# Side-chain replacements in a nanobody designed against a bacterial HTH cro/C1-type protein

The target was a bacterial HTH cro/C1-type domain-containing protein.

Target sequence (possibly a single domain): MTKSADFLQQILLLGKEQELTQITLAQRAGITPEALSRAKKGGDMRLSTLNALAHVVGLKLSLVPDAPLREKIDSGRLFE

Starting nanobody (numbered sequentially, like the target): QVQLVESGGGLVQAGGSLRLSCAASGSISSFNTLGWYRQAPGKQRELVAVINRYGAALYADSVEGRSTISSDNAKNTVYLQLSSLKPEDTAVYYCNARRYDYDGGSGIYNYWGQGTQVTVSS

In silico complex, binder last:
């Protein structure tokens, strides 16, 4: 749920370093500036949208479960 | 105050592999992200990879498919495995940790290591 918020600040910083306006960043990621604004305020977003934002600044998203999560998947207790 | 100390750098032949380690003086489970950056001479520091506490990672296009970031909470260590190394991977590699405690969207705590040199010869 809040997993995307950890990365959004990194993506915004890289966009600024690349001299992209946030309007341009949103447009290239296929979302409205308003949707980006809501995400900045802690709104959730789809992983596809996060990946699209990451791609604009030269990053790619990958999901890699850590050891506690893998143990829960292996035991069938995912979400406990 | 958290200290980050990188290790595992060195001289390696093109096509080779290295595993960089970053040991933290405190618990890494409290950070929102842990990451690796690099800076080659005359260039800006760039993000290589970052992992969050839920296991999701972002990789720079230049290292995607050739790098893996991981963490070990029991050892308070984050790793960057680099493979198929190229001369253009030559840089000082820096560990970074961030935690967002009080501002809801601003990094309050942002820690850097001193860096470890990776040199890839052709």
């Amino acid at each position: 749920m809040t997993k995307s918020a950890d990365f959004l600040q990194q993506i915004l910083l890289l966009g600024k370093e690349q001299e992209l306006t946030q309007i341009t960043l949103a447009q290239r990621a296929g979302i409205t500036p308003e949707a980006l604004s809501r995400a900045k305020k802690g709104g959730d977003m789809r992983l596809s949208t996060l990946n699209a934002l990451a791609h604009v600044v030269g990053l790619k998203l990958s999901l890699v479960p850590d050891a506690p999560l893998r143990e829960k998947i292996d035991s069938g207790r995912l979400f406990e | 105050q958290v200290q980050l100390v990188e290790s595992g750098g060195g001289l390696v032949q093109a096509g080779g592999s290295l595993r960089l380690s970053c040991a933290a003086s405190g618990s890494i489970s409290s950070f929102n992200t842990l990451g690796w950056y690099r800076q080659a001479p005359g260039k800006q520091r760039e993000l290589v990879a970052v992992i969050n506490r839920y296991g999701a990672a972002l990789y720079a296009d230049s290292v995607e498919g050739r790098s893996t970031i991981s963490s070990d909470n029991a050892k308070n260590t984050v790793y960057l495995q680099l493979s198929s190394l190229k001369p253009e991977d030559t840089a000082v590699y820096y560990c970074n940790a961030r935690r967002y405690d009080y501002d809801g969207g601003s990094g309050i705590y942002n820690y850097w290591g001193q860096g470890t040199q990776v040199t890839v010869s052709s």

All structures and changes in binding were predicted by computation, and none was confirmed by measurement.

## 1. T33N

Binder T33, in CDR1, rested against target D6. In the prediction, the T33N variant looked like neither a better nor a worse binder than the running best, which remained the starting design. N33 formed a hydrogen bond to the backbone of target D6, and binder N32 also leaned on D6. One small polar side chain apparently served as well as another.

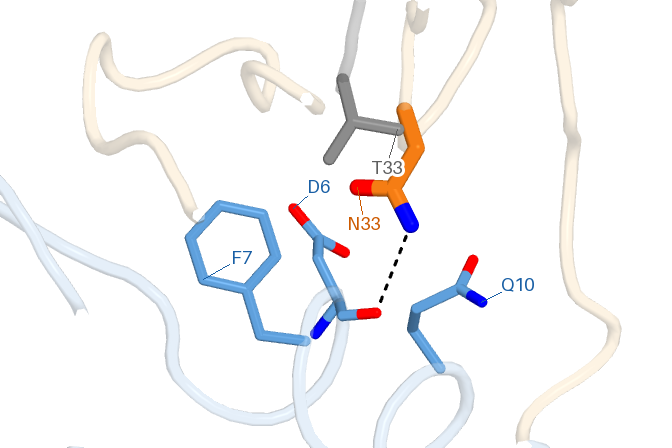
T33N beside target D6, F7 and Q10, with the old side chain in gray, the new one in orange and target residues in blue. Dashes in these pictures mark polar contacts in a single prediction; the discussion ignores those that don't recur across predictions.

## 2. T33L

The same threonine, which touched target D6, was replaced with leucine. The model suggested that this variant may well bind less tightly than the running best, and it was set aside. No reliable bound structure emerged. With the surrounding residues unchanged, a bulkier, nonpolar side chain may have fitted poorly beside the charged aspartate.

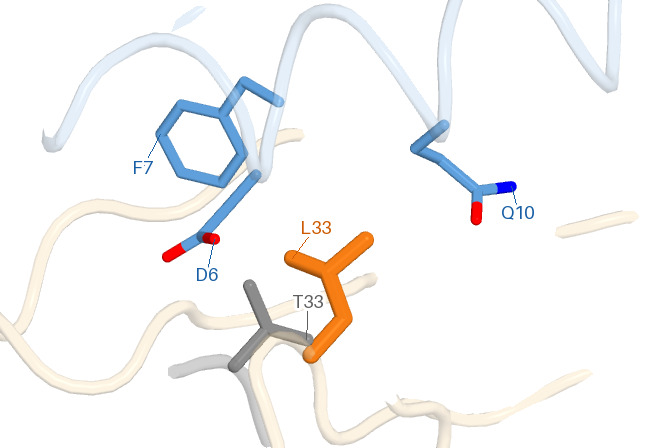
T33L with target D6, F7 and Q10.

## 3. Y100F

Binder Y100, in CDR3, lay against target Q9. Taken on its own, Y100F appeared binding-neutral in the prediction and was not retained. F100 kept the contact with Q9, suggesting that the ring supplied it and that the tyrosine hydroxyl was dispensable.

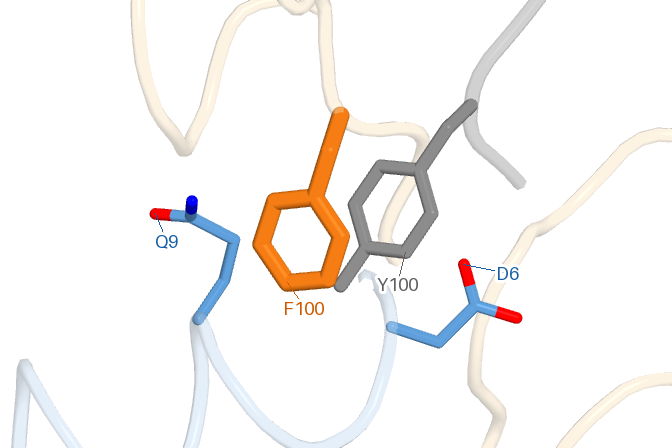
Y100F with target D6 and Q9.

## 4. L34S

Binder L34, in CDR1, had no consistent contact with the target. L34S seemed not to matter for predicted binding and was not kept. S34 also stayed clear of the target, although binder V50 lost its contact with target F7. That contact evidently contributed little.

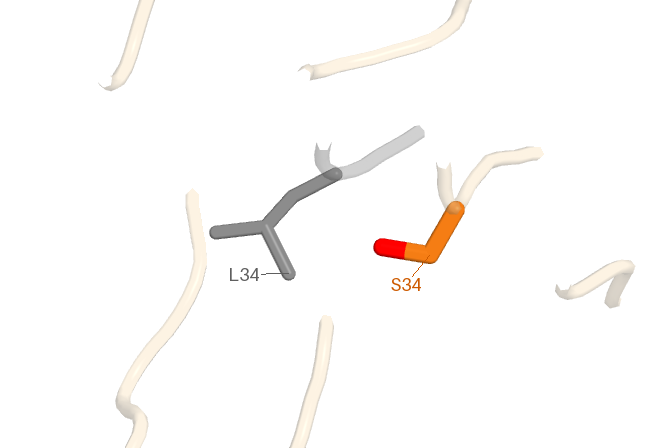
L34S, with no target residue near enough to be drawn.

## 5. I51V, A57L and Y100F

In CDR2, binder I51 only grazed target F7, and A57 formed a backbone-to-backbone hydrogen bond with target S62. Binder Y100 touched target Q9. The triple variant looked like a worse predicted binder than the running best and was dropped. Its placement on the target was uncertain. Because Y100F had been neutral alone, the CDR2 replacements were the likelier cause, but their effects could not be separated.

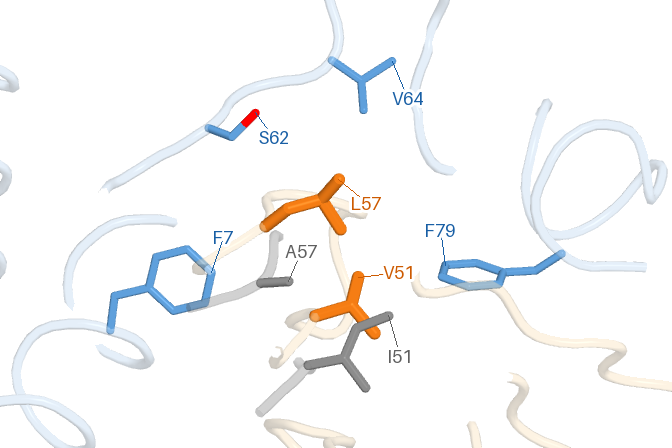
A57L and I51V with target F7, S62, V64 and F79.

## 6. N52T, Y100F and G105D

Binder N52, in CDR2, contacted target D6 and F7. In CDR3, Y100 touched target Q9, while G105 had no regular partner. The variant was predicted to bind about as tightly as the running best and was not adopted.

The nanobody shifted on the target. T52 retained only F7, F100 reached target D6, Q9 and L13, and D105 made no lasting contact. Binder Y102 gained a contact with target Q9, whereas binder T33 and V50 left target D6 and F7, respectively. These gains and losses may have cancelled.

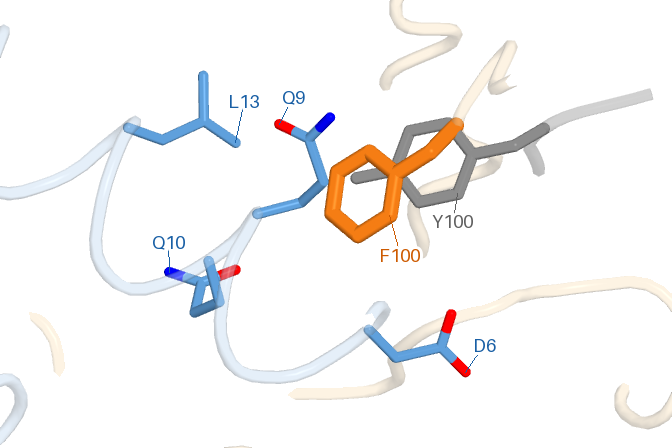
Y100F with target D6, Q9, Q10 and L13.

## 7. S106Y

Binder S106, in CDR3, did not consistently touch the target. Taken on its own, S106Y appeared to disfavor modelled binding and was discarded. The complex could not be predicted with confidence, and the contacts offered no explanation, since the serine had none to lose.

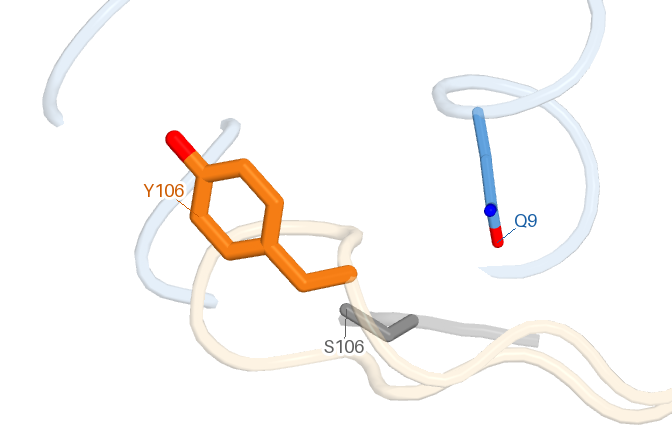
S106Y near target Q9, with the variant laid onto the earlier design's pose.

## 8. L58F

Binder L58, in CDR2, sat against a hydrophobic patch formed by target F7, L59 and L61. L58F seemed to hurt predicted binding, so leucine stayed. No dependable binding arrangement was found. Phenylalanine preserved the nonpolar character, but its broad, rigid ring may not have fitted among these target side chains.

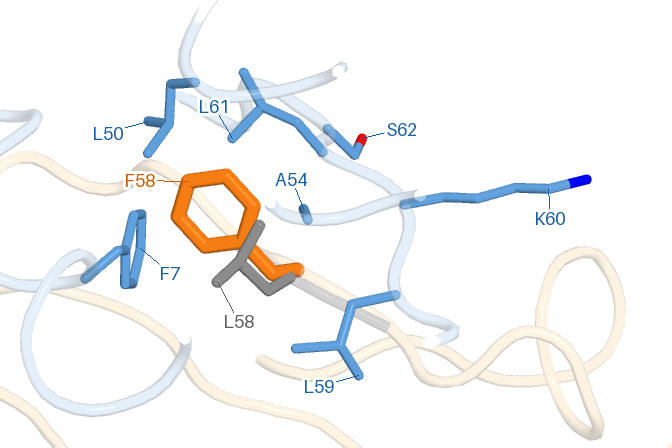
L58F laid onto the earlier design's pose, with target F7, L50, A54, L59, K60, L61 and S62.

## 9. L58I

The same binder leucine, contacting target F7, L59 and L61, was replaced with its isomer. The L58I variant looked like a worse binder than the running best in the prediction and was not kept. Its bound position was again uncertain. Isoleucine branches closer to the backbone than leucine does, so the patch probably selected for shape as well as hydrophobicity.

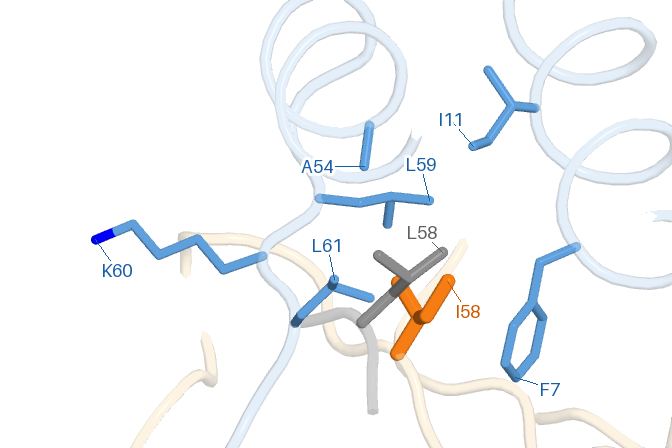
L58I with target F7, I11, A54, L59, K60 and L61.

## 10. V50I

Binder V50, in CDR2, touched target F7. According to the model, the V50I variant may well bind as tightly as the running best, which stayed unchanged. I50 kept F7 and also reached target Q10. There appeared to be room for the extra carbon, but touching a polar glutamine brought no evident benefit.

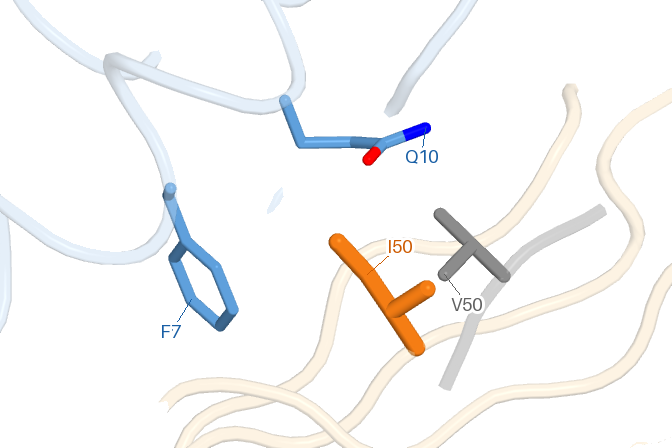
V50I with target F7 and Q10.

## 11. G55I

Binder G55, in CDR2, formed a main-chain hydrogen bond with the backbone of target V64. Taken on its own, G55I appeared to disfavor computed binding and was not carried forward. The prediction did not settle on a trustworthy complex. A bulky branched side chain may have crowded the spot where the two backbones met, or distorted the loop.

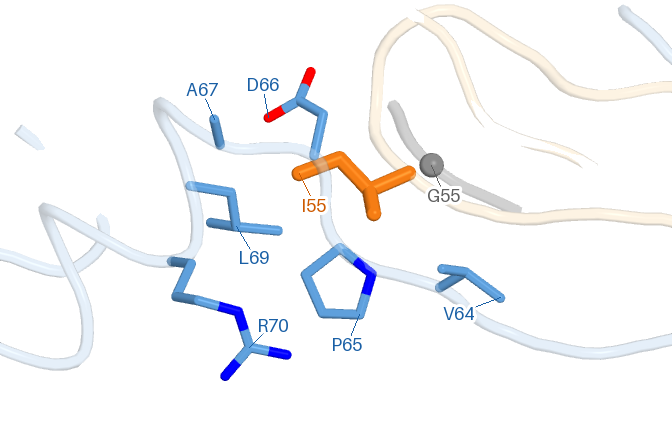
G55I laid onto the earlier design's pose, with target V64, P65, D66, A67, L69 and R70.

## 12. T33Q

Binder T33, still resting on target D6, was replaced with glutamine. T33Q seemed to hurt predicted binding and was dropped. No credible bound structure was obtained. Glutamine carries the same amide as the tolerated asparagine on a longer chain. Together with the leucine result, this suggested limited room at position 33 in the starting design.

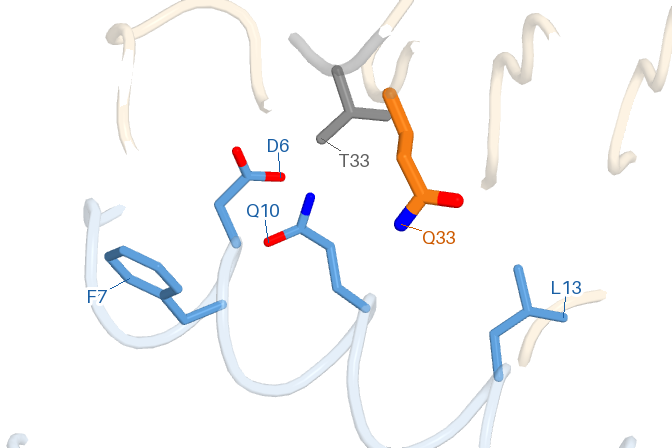
T33Q with target D6, F7, Q10 and L13.

## 13. T33N, N52G and Y100F

Binder T33 touched target D6, binder N52 touched target D6 and F7, and binder Y100 touched target Q9. In the prediction, the triple variant looked like a far better binder than the running best, and all three replacements were carried forward.

The nanobody settled into a different position. N33 lay against target Q10 and hydrogen-bonded to it, G52 only brushed target D6 and Q10, and F100 moved onto the nonpolar target L13. The backbones of binder R53 and Y54 gained hydrogen bonds to target D6, and Y54 also rested against it. Binder N32 and Y37 lost their hydrogen bonds to target D6 and Q10, respectively, and binder V50 left target F7.

Removing the side chain at position 52 may have let the CDR2 backbone approach the target helix. T33N and Y100F had each been neutral alone, but N52G was never tested separately, so the gain could be assigned only to the combination.

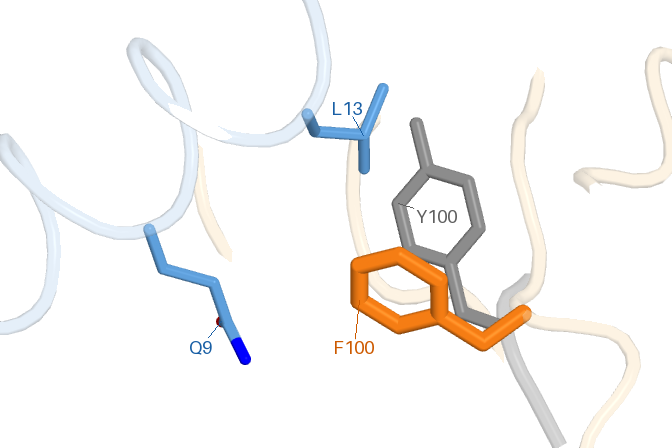
Y100F with target Q9 and L13, with the old binder laid onto the new pose.

## 14. N33L, G55P and I108G

In the new running best, binder N33 touched and hydrogen-bonded to target Q10, and the backbone of binder G55 bonded to target D6. Binder I108, in CDR3, lay against target L13, K16 and E17. The model indicated that the variant may well bind as tightly as the running best, and it was not adopted.

The nanobody shifted again. L33 contacted target D6 and F7, P55 formed a backbone hydrogen bond with target V64, and G108 had no stable contact. Binder N32 came to touch target D6, while framework Y37 hydrogen-bonded to target Q10 and framework L47 leaned on it. Binder R53 and Y54 lost their backbone bonds to target D6, and Y54 left target M1.

The new contacts may have offset those lost. Leucine at position 33, unfavorable in the starting design, was tolerated here, suggesting that its fit depended on its surroundings.

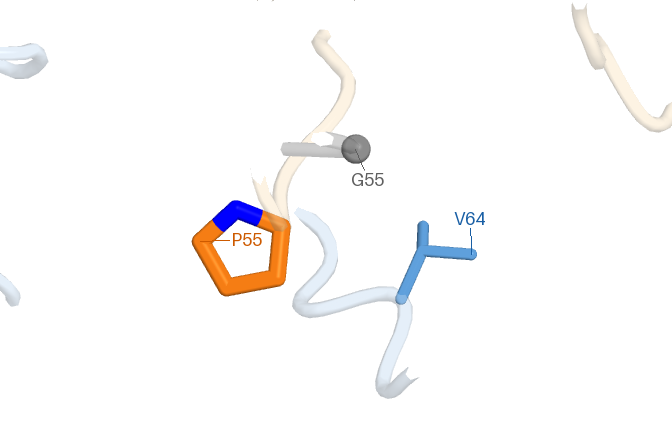
G55P with target V64, with the old binder laid onto the new pose.

## 15. A56G

Binder A56, in CDR2, rested against target D6 and F7 and hydrogen-bonded to D6 through its backbone. Taken on its own, A56G appeared to disfavor predicted binding, so alanine stayed. G56 made backbone hydrogen bonds to target D6 and Q10 but no longer sat against D6 and F7. The added bond apparently did not compensate for losing the methyl group beside the aromatic ring.

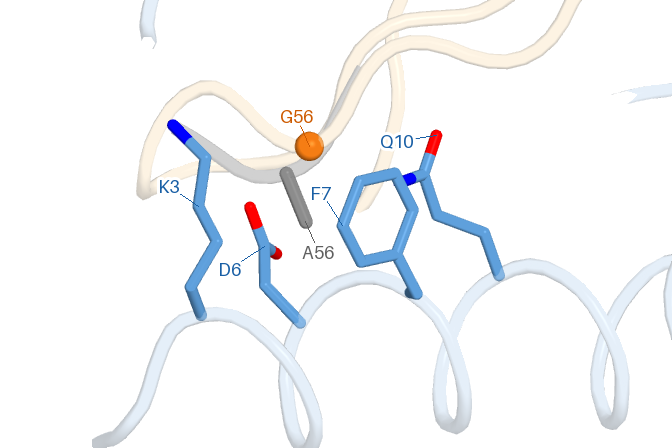
A56G with target K3, D6, F7 and Q10.

## 16. I108V

Binder I108 spanned target L13, K16 and E17. I108V seemed to hurt modelled binding and was discarded. The shorter valine reached only L13, which suggested that contact with K16 and E17 mattered in this arrangement. Glycine had been tolerated here in variant 14, but only alongside other replacements and with the nanobody repositioned.

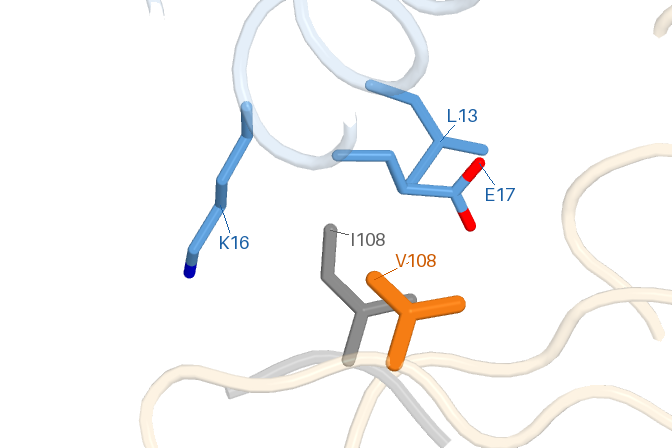
I108V with target L13, K16 and E17.

## 17. Y54T

Binder Y54, in CDR2, touched target M1 and D6 and formed a backbone hydrogen bond to D6. The Y54T variant looked like a better predicted binder and became the running best.

T54 kept those contacts, added a side-chain hydrogen bond to D6, and bonded to target K3 through its backbone. Binder N32 gained a hydrogen bond to target Q9, while binder G55 lost its bond to target D6. Threonine holds its hydroxyl close to the main chain, which probably suited the nearby aspartate better than the distant hydroxyl of tyrosine did.

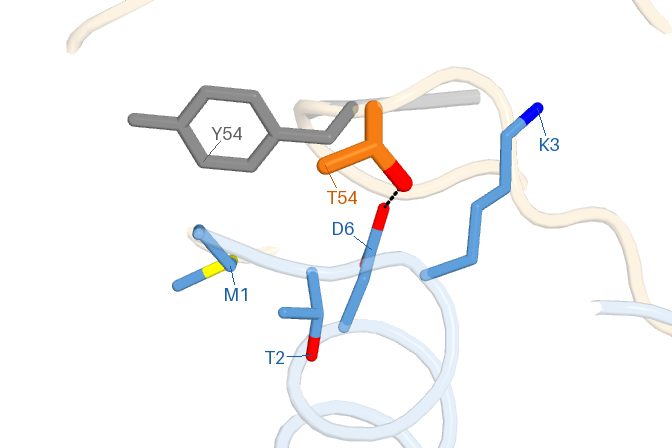
Y54T with target M1, T2, K3 and D6.

## 18. A56S

Binder A56 now lay against target D6 and F7, with its backbone bonded to target Q10. In the model, the A56S variant bound less tightly than the running best, and it was not kept. S56 preserved these contacts and added a hydrogen bond to D6, so the contacts alone did not explain the loss. Burying a hydroxyl beside F7 may have cost more than the bond returned. Both this result and A56G were consistent with a preference for a small nonpolar side chain.

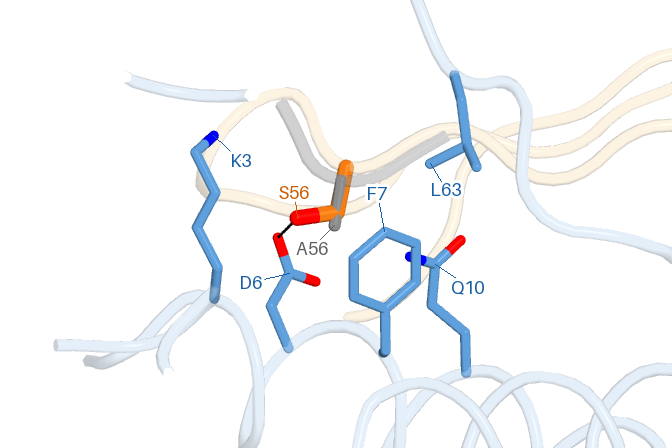
A56S with target K3, D6, F7, Q10 and L63.

## 19. L58M

Binder L58 still contacted target F7, L59 and L61. Taken on its own, L58M appeared to favor predicted binding and was carried forward. M58 kept those partners and extended to target Q10, I11 and K60. Its flexible, unbranched chain could probably follow the surface in a way that phenylalanine and isoleucine could not, although those had been tested in the starting design.

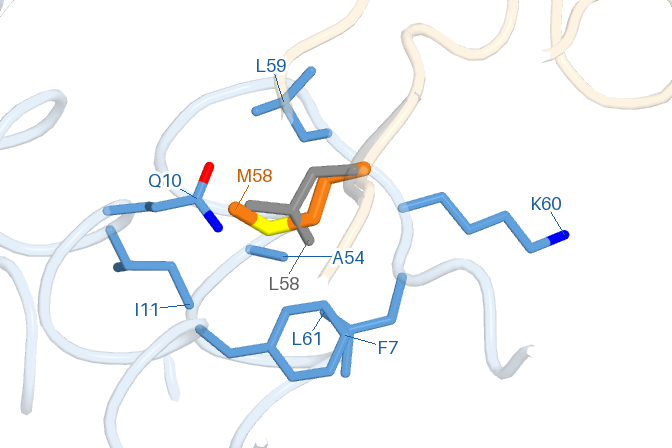
L58M with target F7, Q10, I11, A54, L59, K60 and L61.

## Final design and target preferences

The best design carried T33N, N52G, Y54T, L58M and Y100F. It was predicted to bind far better than the starting nanobody, and its interface was modelled with confidence.

Final sequence: QVQLVESGGGLVQAGGSLRLSCAASGSISSFNNLGWYRQAPGKQRELVAVIGRTGAAMYADSVEGRSTISSDNAKNTVYLQLSSLKPEDTAVYYCNARRFDYDGGSGIYNYWGQGTQVTVSS

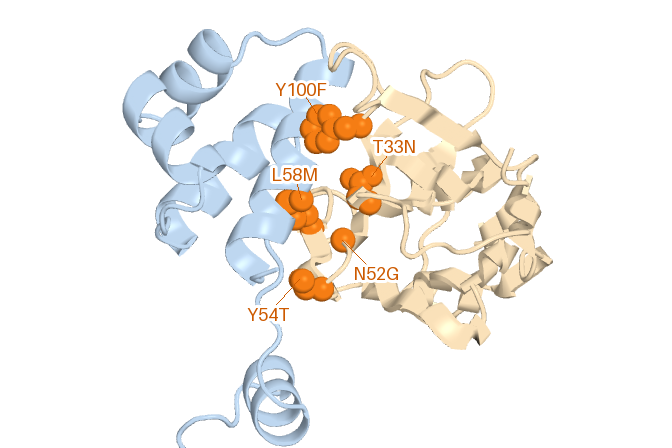
The final complex, with the target in pale blue, the binder in pale orange and side chains that differ from the start as orange spheres.

The predictions favored a compact CDR2 close to the target's N-terminal helix. This meant glycine at binder position 52 (in combination with N33 and F100), a short hydroxyl-bearing side chain at 54 for target D6, and alanine at 56 against target F7. The backbones of binder G52 and A56 bonded to target Q10, and those of R53 and T54 to target D6. In CDR1, the small amides N32 and N33 met target Q9 and Q10.

The hydrophobic patch around target F7, I11, L59 and L61 favored a flexible nonpolar side chain at binder position 58, with framework L47 covering target L14 and L59. Beside it, binder A57 and Y59 paired with the backbones of target S62 and K60. In CDR3, the modelled interface used an aromatic ring at 100 against target L12 and L13, and a nonpolar side chain at 108 long enough to reach target K16 and E17. Binder R98 formed a salt bridge with target E17, and binder N110 hydrogen-bonded to it.

As single replacements, the predictions disfavored leucine or glutamine at binder position 33, isoleucine at 55, tyrosine at 106, and phenylalanine or isoleucine at 58, all tested in the starting design. In the later designs, they disfavored glycine or serine at 56 and valine at 108. Overall, they favored side chains that matched the available space, and an added hydrogen bond did not by itself ensure better predicted binding.